The surface this binder covers, on a bacterial acetyltransferase of the GNAT family, is assembled from short helices, strands and the loops between them. Aromatic rings and prolines offer nonpolar patches, with charged side chains and exposed backbone groups around them.

Target sequence: MKVIRTTNADPRYRSLVRELDRFLAVTDGEDHGFYDQFNGSDDIPYVLVAEAEGEAVACGALKPYDPTTLEVKRMYTAEAYRGRGIAVRLLQELEAWARELGYRRLVLETGKRQVAAIRLYEKYGFSRMAENYGPYRTMDNSVCMERML

The starting design is a 71-residue helical minibinder: GLSPAERARRIAHTRRMIRLAQEQLEEVQEEGRRAAGQGPDPRAEYARRYRAQMLQAAILFLQKKLARLQQ

Folding the sequences together gives this model.
């Protein structure tokens, strides 16, 4: 298994994002319209793909949020490859990349119903924020988390 | 369905959230105006555009939610 730094144009990444979007459409309910608006022509600059057994099986990404903060985006692992620590490997590489870029904080948002994702981020070392960041301050179903680097 | 009281509470809450998002958008736009006199900073410009886009989308989403609550 290897983790590859690539671009938002990478067909492997785009295919995994389409899978993620289908999954989120089922689980987000009434809030899906808000989150869907960010998926189309997204120009996210820092993209990872994980490959296993000759296949692209997972992705993750970083977006600049403010001068010291990157937002973790597009975390997805294909169902057949879950439970193998791939998401942790992705988070480790995203964190390393963030430090190389000179950032000091990671933030992320996930839906309240994404219990497994919340547990993953907590075990990795993210903490729930007392107050949500950015537009998520206006979104009742969002859980925002942060990690200082 | 929602009771009239529950509907009223959700309408009031949604209006407050729209106002908050509009205020946040104004703050991001003002930040951009101040930065315009300081020379190019592509990472900061990207981050401001992203935050503005998120806020614009949030306002639209909340306005649609409000319309549904009001019929």
């Amino acid at each position: 298994m290897k983790v590859i730094r690539t671009t938002n144009a990478d067909p492997r990444y785009r295919s995994l994002v389409r899978e993620l979007d289908r999954f989120l459409a089922v689980t987000d309910g009434e809030d899906h319209g808000f989150y869907d608006q960010f998926n189309g022509s997204d120009d996210i600059p820092y993209v990872l793909v994980a490959e296993a057994e000759g296949e692209a099986v997972a992705c993750g990404a970083l977006k600049p949020y403010d001068p010291t903060t990157l937002e973790v985006k597009r975390m997805y692992t294909a169902e057949a490859y879950r439970g193998r620590g791939i998401a942790v490997r992705l988070l480790q590489e995203l964190e390393a990349w963030a430090r190389e870029l000179g950032y000091r904080r990671l933030v992320l948002e996930t839906g309240k119903r994404q219990v497994a994702a919340i547990r993953l981020y907590e075990k990795y070392g993210f903490s729930r924020m007392a107050e949500n960041y950015g537009p998520y301050r206006t979104m009742d179903n969002s859980v925002c988390m942060e990690r200082m680097l | 369905g929602l009771s009239p009281a529950e509907r009223a509470r959700r309408i009031a809450h949604t209006r407050r959230m729209i106002r908050l998002a509009q205020e946040q958008l104004e703050e991001v736009q003002e930040e951009g105006r101040r930065a315009a006199g300081q020379g190019p900073d592509p990472r900061a410009e990207y981050a401001r555009r992203y935050r503005a886009q998120m806020l614009q989308a949030a306002i639209l989403f909340l306005q649609k939610k409000l319309a549904r609550l009001q019929q």

Every structure described here, and every gain, loss or tie in binding, is a computational estimate rather than a measurement.

Two binder helices make the starting interface. On helix 1, His13, Met17, Leu20 and Gln24 follow the target segment from Gly134 to Asp140. On helix 2, Arg43 reaches target Leu101 and Tyr103, while Tyr46, Ala47, Tyr50 and Arg51 gather around the target strand carrying Lys63, Pro64 and Tyr65. Further along, binder Met54 lies between target Phe38 and Pro135, and binder Ala57, Ala58 and Phe61 cover target Phe34. Each mutant is built from the current lead, the best design so far, and compared with it. All replacements are in the binder.

The alanine 21 to leucine mutant is predicted to outperform the starting design. On helix 1, alanine hardly reaches target Thr138, whereas leucine rests against both Thr138 and Pro135. The larger nonpolar side chain probably fills spare room, which seems to outweigh losses elsewhere, including the hydrogen bond from binder His13 to target Asp140. This mutant becomes the current lead.

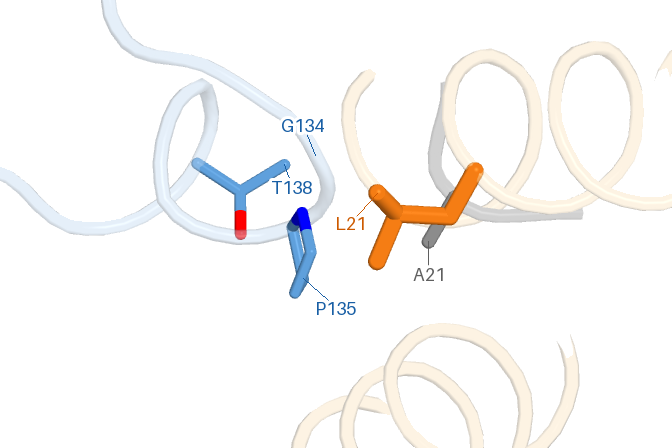
Alanine 21 to leucine, with the old side chain in gray, the new one in orange, and target Gly134, Pro135 and Thr138 in blue. The close-ups each come from a single predicted structure, whose polar contacts are dashed; the description keeps to bonds found in a majority of the models.

Versus the current lead, a mutant combining leucine 55 to histidine, glutamine 56 to glutamate and phenylalanine 61 to tyrosine is predicted to be a far weaker binder. In the lead, Leu55 touches target Pro135, Phe61 touches target Gly33 and Phe34, and Gln56 has no lasting partner. The mutant cannot be placed reliably on the target, so contacts cannot tell us which helix 2 replacement is responsible.

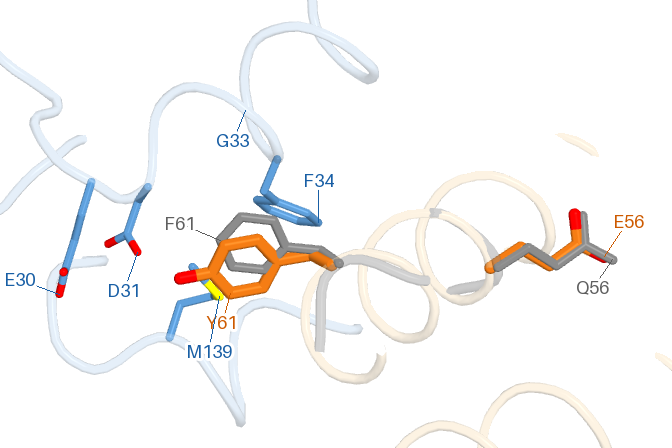
Phenylalanine 61 to tyrosine and glutamine 56 to glutamate, overlaid on the earlier design's pose, with target Asp31, Gly33 and Phe34.

A single change is made, arginine 51 to glutamate, and the computed outcome is a steep decline in binding. Arg51 lies against target Tyr65 and hydrogen bonds to its backbone. Glutamate is shorter, opposite in charge and unable to donate such a bond, which may be why no convincing binding arrangement emerges. Arginine stays.

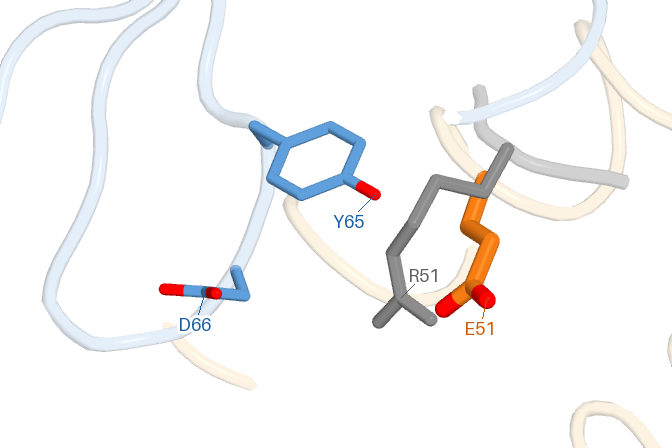
Arginine 51 to glutamate, beside target Tyr65 and Asp66.

The phenylalanine 61 to arginine mutant shows essentially unchanged predicted binding. Arginine keeps the contact with target Phe34 and adds a salt bridge to target Asp31, but packing is lost elsewhere, on target Pro135 and Pro45. These effects may cancel, and the lead is unchanged.

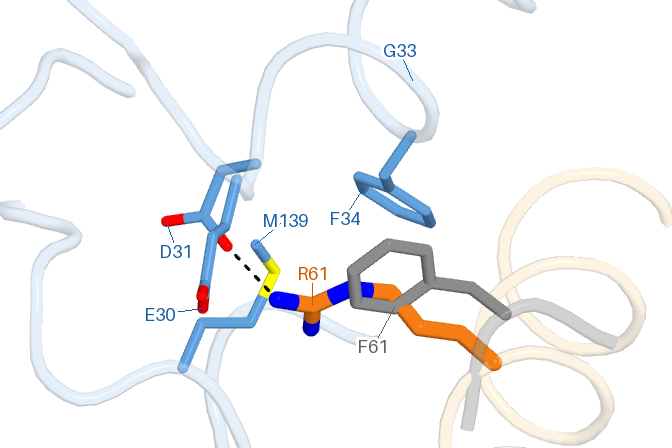
Phenylalanine 61 to arginine, near target Glu30, Asp31 and Phe34.

Modelled binding after leucine 21 to phenylalanine, tyrosine 50 to phenylalanine and alanine 58 to arginine is much weaker. In the lead, Leu21 and Ala58 both touch target Pro135, and the Tyr50 hydroxyl hydrogen bonds to target Glu71. Crowding around the proline and loss of the hydroxyl are both plausible causes, but there is no dependable model of this complex to inspect.

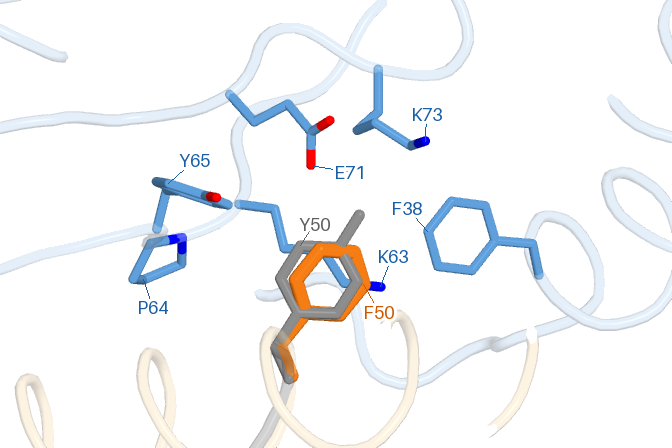
Tyrosine 50 to phenylalanine, overlaid on the earlier design's pose, with target Lys63, Tyr65 and Glu71.

Together, histidine 13 to arginine, methionine 17 to lysine and leucine 62 to phenylalanine are expected to improve binding. On helix 1, Lys17 lies along target Thr138 as methionine does, and its amino group adds a hydrogen bond to that residue's backbone. On helix 2, Phe62 covers target Thr138 and Met139, where leucine only grazes Thr138. Position 13 has no stable contact before or after. This mutant alone cannot apportion the credit, and all three replacements enter the lead.

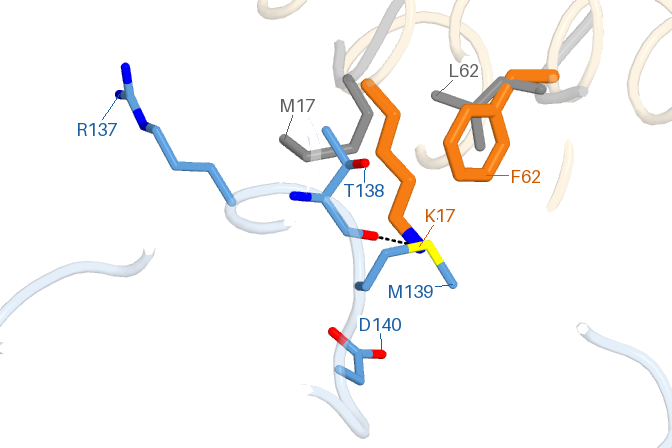
Leucine 62 to phenylalanine and methionine 17 to lysine, with target Thr138, Met139 and Asp140.

Predicted binding of the arginine 10 to glutamate mutant parallels that of the current lead. Neither side chain engages the target from this early part of helix 1, which probably explains why even a charge reversal is tolerated. Arg10 is retained.

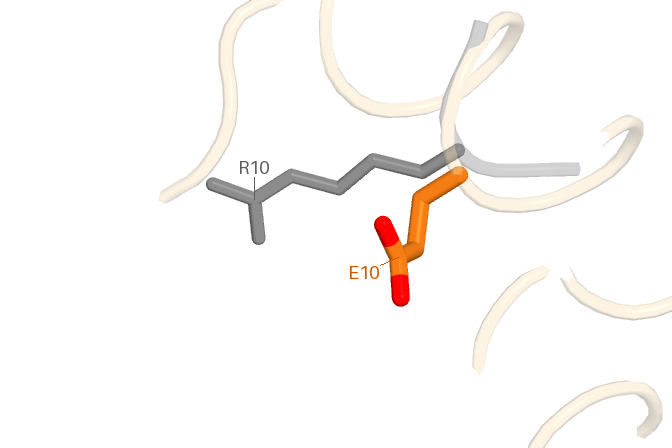
Arginine 10 to glutamate, with no target residue near enough to draw.

Versus the current lead, the phenylalanine 61 to tyrosine mutant is predicted to be an equally good binder. Both rings sit against target Gly33 and Phe34, although binder Phe62 now loses touch with target Met139. The replacement is not adopted here, but the tie suggests that the earlier decline involving Tyr61 owes more to the accompanying His55 or Glu56.

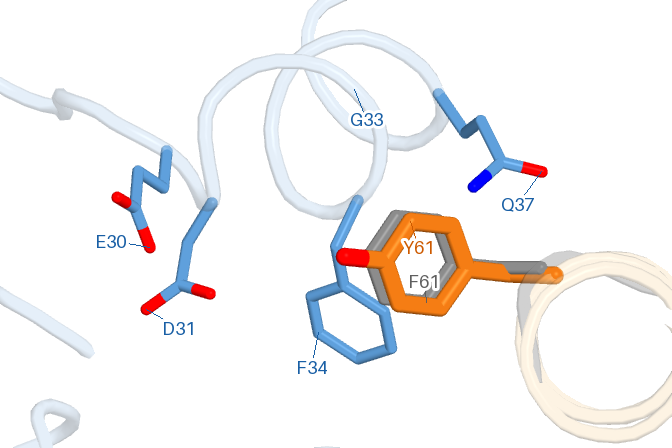
Phenylalanine 61 to tyrosine, near target Gly33, Phe34 and Gln37.

Two changes are made, phenylalanine 61 to tyrosine and phenylalanine 62 back to leucine, and the computed outcome is no real change. Tyr61 hydrogen bonds to target Asp31, while Leu62 gives up most of the packing on target Thr138 and Met139. Either the new bond compensates, or the ring at position 62 contributes little. The lead keeps both phenylalanines.

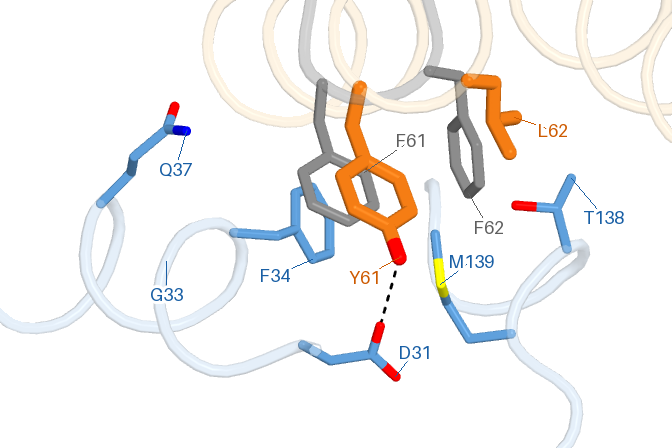
Phenylalanine 61 to tyrosine and phenylalanine 62 to leucine, with target Asp31, Phe34, Thr138 and Met139.

The mutant with glutamine 24 to glutamate and tyrosine 50 to phenylalanine shows sharply reduced predicted binding. Glu24 trades a hydrogen bond to the backbone of target Gly134 for a salt bridge with target Arg137. Phe50, lacking the hydroxyl, loses the bond to target Glu71, and its packing shifts from target Tyr65 toward Asp43 and Pro64. Binder Tyr46 and Ala47 also lose contacts. Each replacement removes a hydrogen bond donor, and the new salt bridge apparently cannot cover the cost.

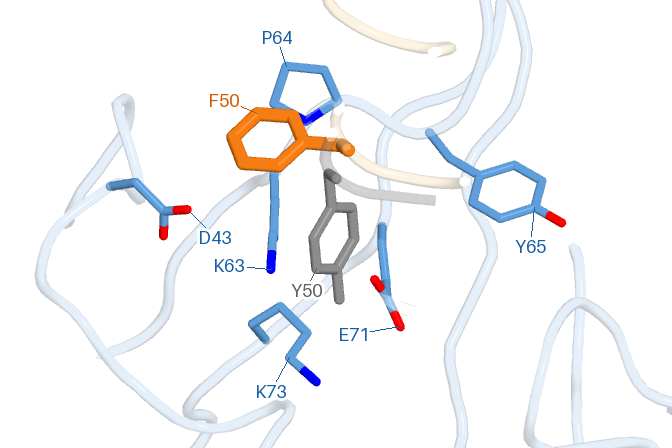
Tyrosine 50 to phenylalanine, among target Asp43, Lys63, Pro64, Tyr65 and Glu71.

Modelled binding after leucine 55 to aspartate and glutamine 56 to arginine is stronger. The contacts do not explain this well. Leu55 rests on target Pro135, whereas Asp55 only brushes it and Gly134, and position 56 has no regular partner in either form. The visible gain is indirect, with binder Gln24 settling against target Gly134. Both replacements are carried forward.

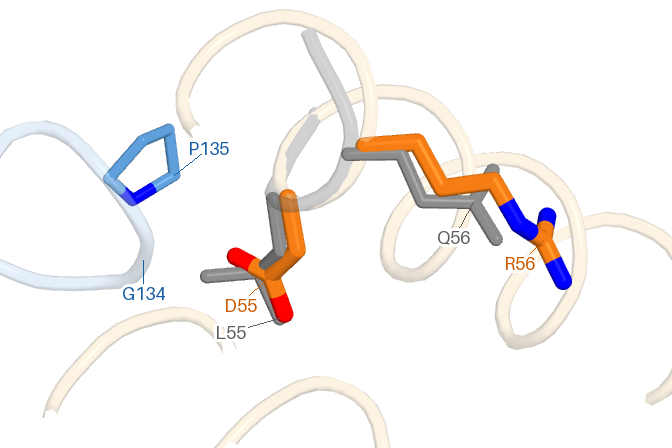
Leucine 55 to aspartate and glutamine 56 to arginine, with target Gly134 and Pro135.

Methionine 54 to aspartate is expected to weaken binding. Aspartate still touches target Phe38 and Pro135 and gains a salt bridge to target Lys63, but it also sits near the like charge of target Glu71. Meanwhile binder Tyr46 loses its hold on target Asp43. Repulsion, and the cost of stripping water from a charge between nonpolar neighbors, probably outweigh the bridge.

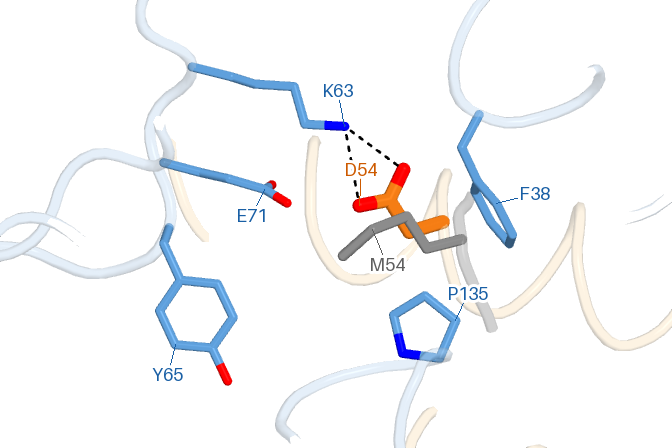
Methionine 54 to aspartate, among target Phe38, Lys63, Glu71 and Pro135.

The phenylalanine 61 to serine mutant roughly matches the current lead in predicted binding. Even serine still touches target Phe34, though binder Gln24 loses its packing on target Gly134. A large ring seems dispensable at position 61, but the tie leaves the lead as it is.

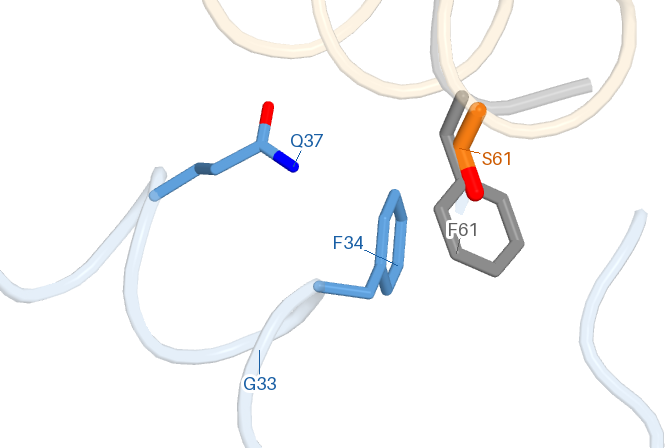
Phenylalanine 61 to serine, beside target Gly33, Phe34 and Gln37.

Versus the current lead, the mutant with leucine 20 to methionine, alanine 47 to phenylalanine and methionine 54 to lysine is predicted to be much the weaker binder. Met20 preserves the contact with target Arg137. Phe47 extends beyond alanine's partners, target Pro64 and Tyr65, to Asp66 and Pro67, and Lys54 forms a salt bridge with target Glu71. However, helix 1 loses contacts with target Gly134, Pro135 and Arg137. Bulk at position 47 or charge at 54 may disturb how the whole binder sits.

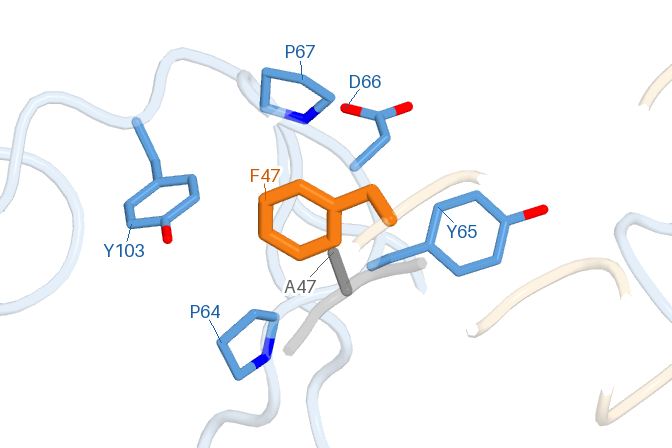
Alanine 47 to phenylalanine, with target Pro64, Tyr65, Asp66 and Pro67.

The binder receives alanine 47 to arginine and phenylalanine 61 to tyrosine, and the computed outcome is a large decline. Tyr61 stays on target Phe34 and is neutral alone in an earlier lead, so suspicion falls on Arg47. Like phenylalanine there, it reaches target Asp66 and Pro67, while binder Arg43 and Tyr46 lose hydrogen bonds to target Leu101 and Asp43, respectively. A small residue at position 47 probably lets helix 2 lie close to the target.

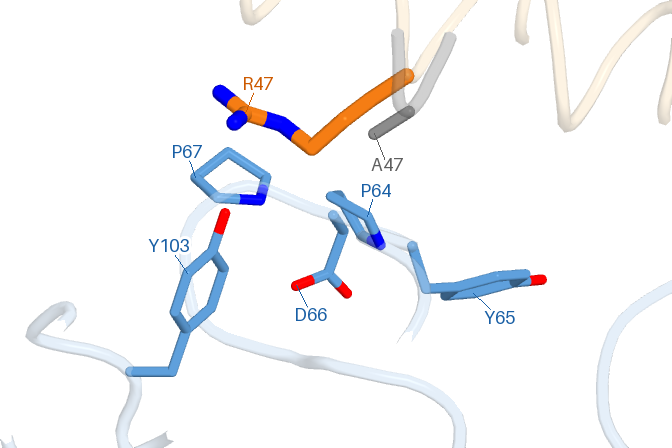
Alanine 47 to arginine, with target Pro64, Tyr65, Asp66, Pro67 and Tyr103.

The mutant with arginine 48 to isoleucine, methionine 54 to leucine and phenylalanine 61 to tyrosine shows improved predicted binding. Leu54 keeps the nonpolar contacts with target Phe38 and Pro135 using a less flexible side chain. Tyr61 stays on target Phe34, reaches Met139 and hydrogen bonds to Asp31. Position 48 makes no consistent contact either way, and binder Lys17 gains a salt bridge to target Asp140. The benefit cannot be assigned to one replacement, and all three join the lead.

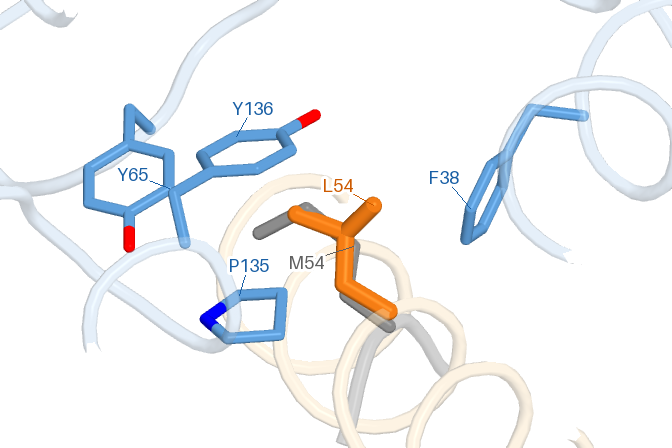
Methionine 54 to leucine, among target Phe38, Tyr65, Pro135 and Tyr136.

Modelled binding after lysine 17 to histidine, arginine 43 to aspartate and leucine 54 to proline is far weaker. No trustworthy placement is found, so we reason from the lead, where Lys17 bonds to target Thr138 and Asp140, Arg43 bonds to the backbone of target Leu101, and Leu54 meets target Phe38 and Pro135. All these contacts are at risk, and proline may also kink helix 2.

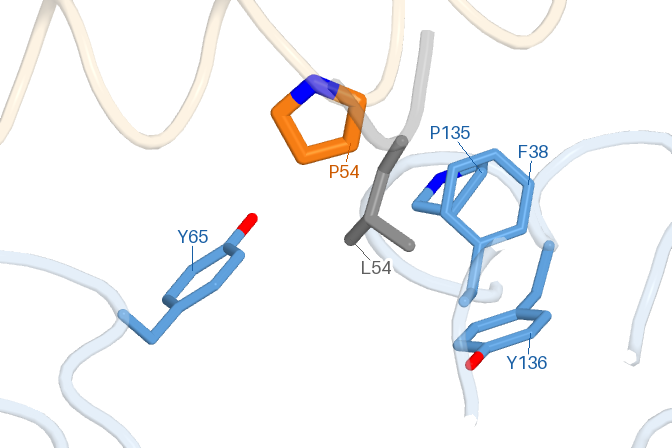
Leucine 54 to proline, with target Phe38, Tyr65, Pro135 and Tyr136.

Lysine 17 to histidine, glutamine 24 to serine and tyrosine 50 to asparagine are together expected to weaken binding greatly. In the lead, Lys17 hydrogen bonds to target Thr138, Gln24 to target Gly134 and Arg137, and Tyr50 to target Glu71. The shorter replacements may fail to span those distances, although the modelled complex is too uncertain to show it.

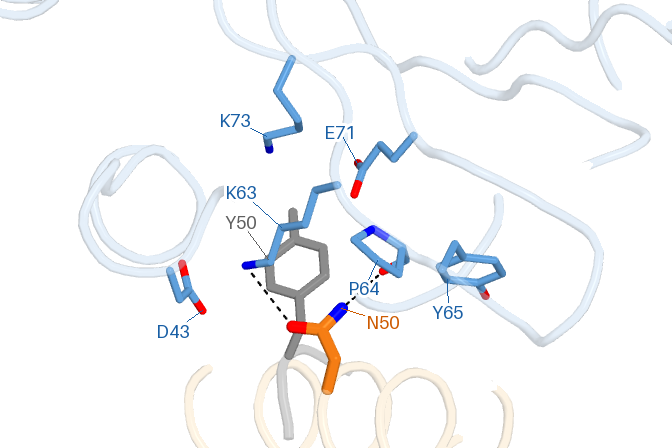
Tyrosine 50 to asparagine, with target Lys63, Tyr65 and Glu71.

The mutant with glutamine 24 to methionine, arginine 49 to asparagine and arginine 51 to serine is predicted to underperform the current lead by a wide margin. Met24 touches target Gly134 and Arg137 without glutamine's hydrogen bonds. Asn49 loses the salt bridge to target Asp43, and Ser51 scarcely reaches target Tyr65, forfeiting the backbone bond. Losing polar links on both helices probably explains the decline, though their separate shares are unknown.

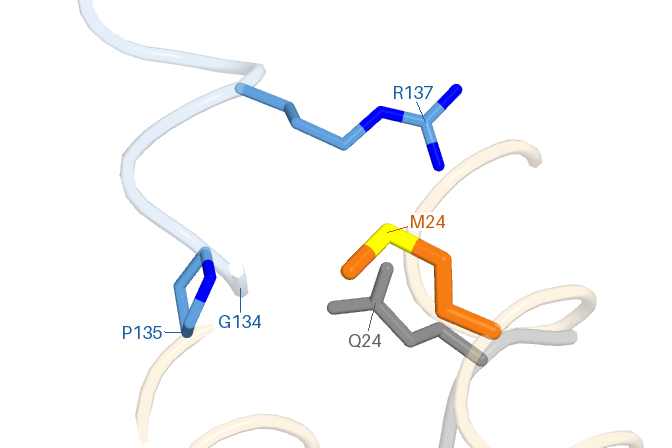
Glutamine 24 to methionine, beside target Gly134, Pro135 and Arg137.

The best design overall is the lead formed by adding Ile48, Leu54 and Tyr61 to the previously adopted Arg13, Lys17, Leu21, Asp55, Arg56 and Phe62. It is predicted to bind far better than the starting design, with a confidently modelled interface.

Final sequence: GLSPAERARRIARTRRKIRLLQEQLEEVQEEGRRAAGQGPDPRAEYAIRYRAQLDRAAILYFQKKLARLQQ

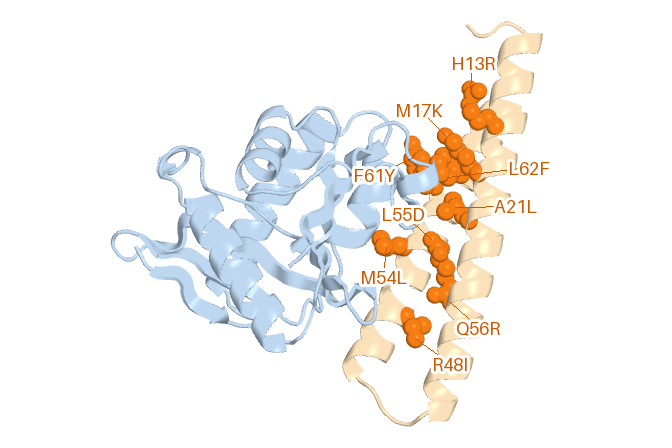
The whole final complex, with the target in pale blue, the binder in pale orange, and side chains that differ from the start as orange spheres.

On helix 1, the predictions favor leucine at position 21 against target Pro135 and Thr138, the only improvement isolated by a single replacement. Grouped replacements also support side chains able to donate hydrogen bonds to the target backbone: lysine at 17 for target Thr138 and glutamine at 24 for target Gly134.

On helix 2, they favor arginine at 51 for target Tyr65 and, less directly, a small residue at 47, tyrosine at 50 for target Glu71, and an uncharged, nonpolar leucine or methionine at 54 between target Phe38 and Pro135. Binder Arg43, Tyr46 and Arg49 supply further polar links, though none is tested alone. Positions 10 and 61 appear tolerant. The predictions argue against bulk at 47, charge or proline at 54, an acid at 51, and removal of the hydrogen bond donors at 24 and 50, even when a new salt bridge comes in exchange.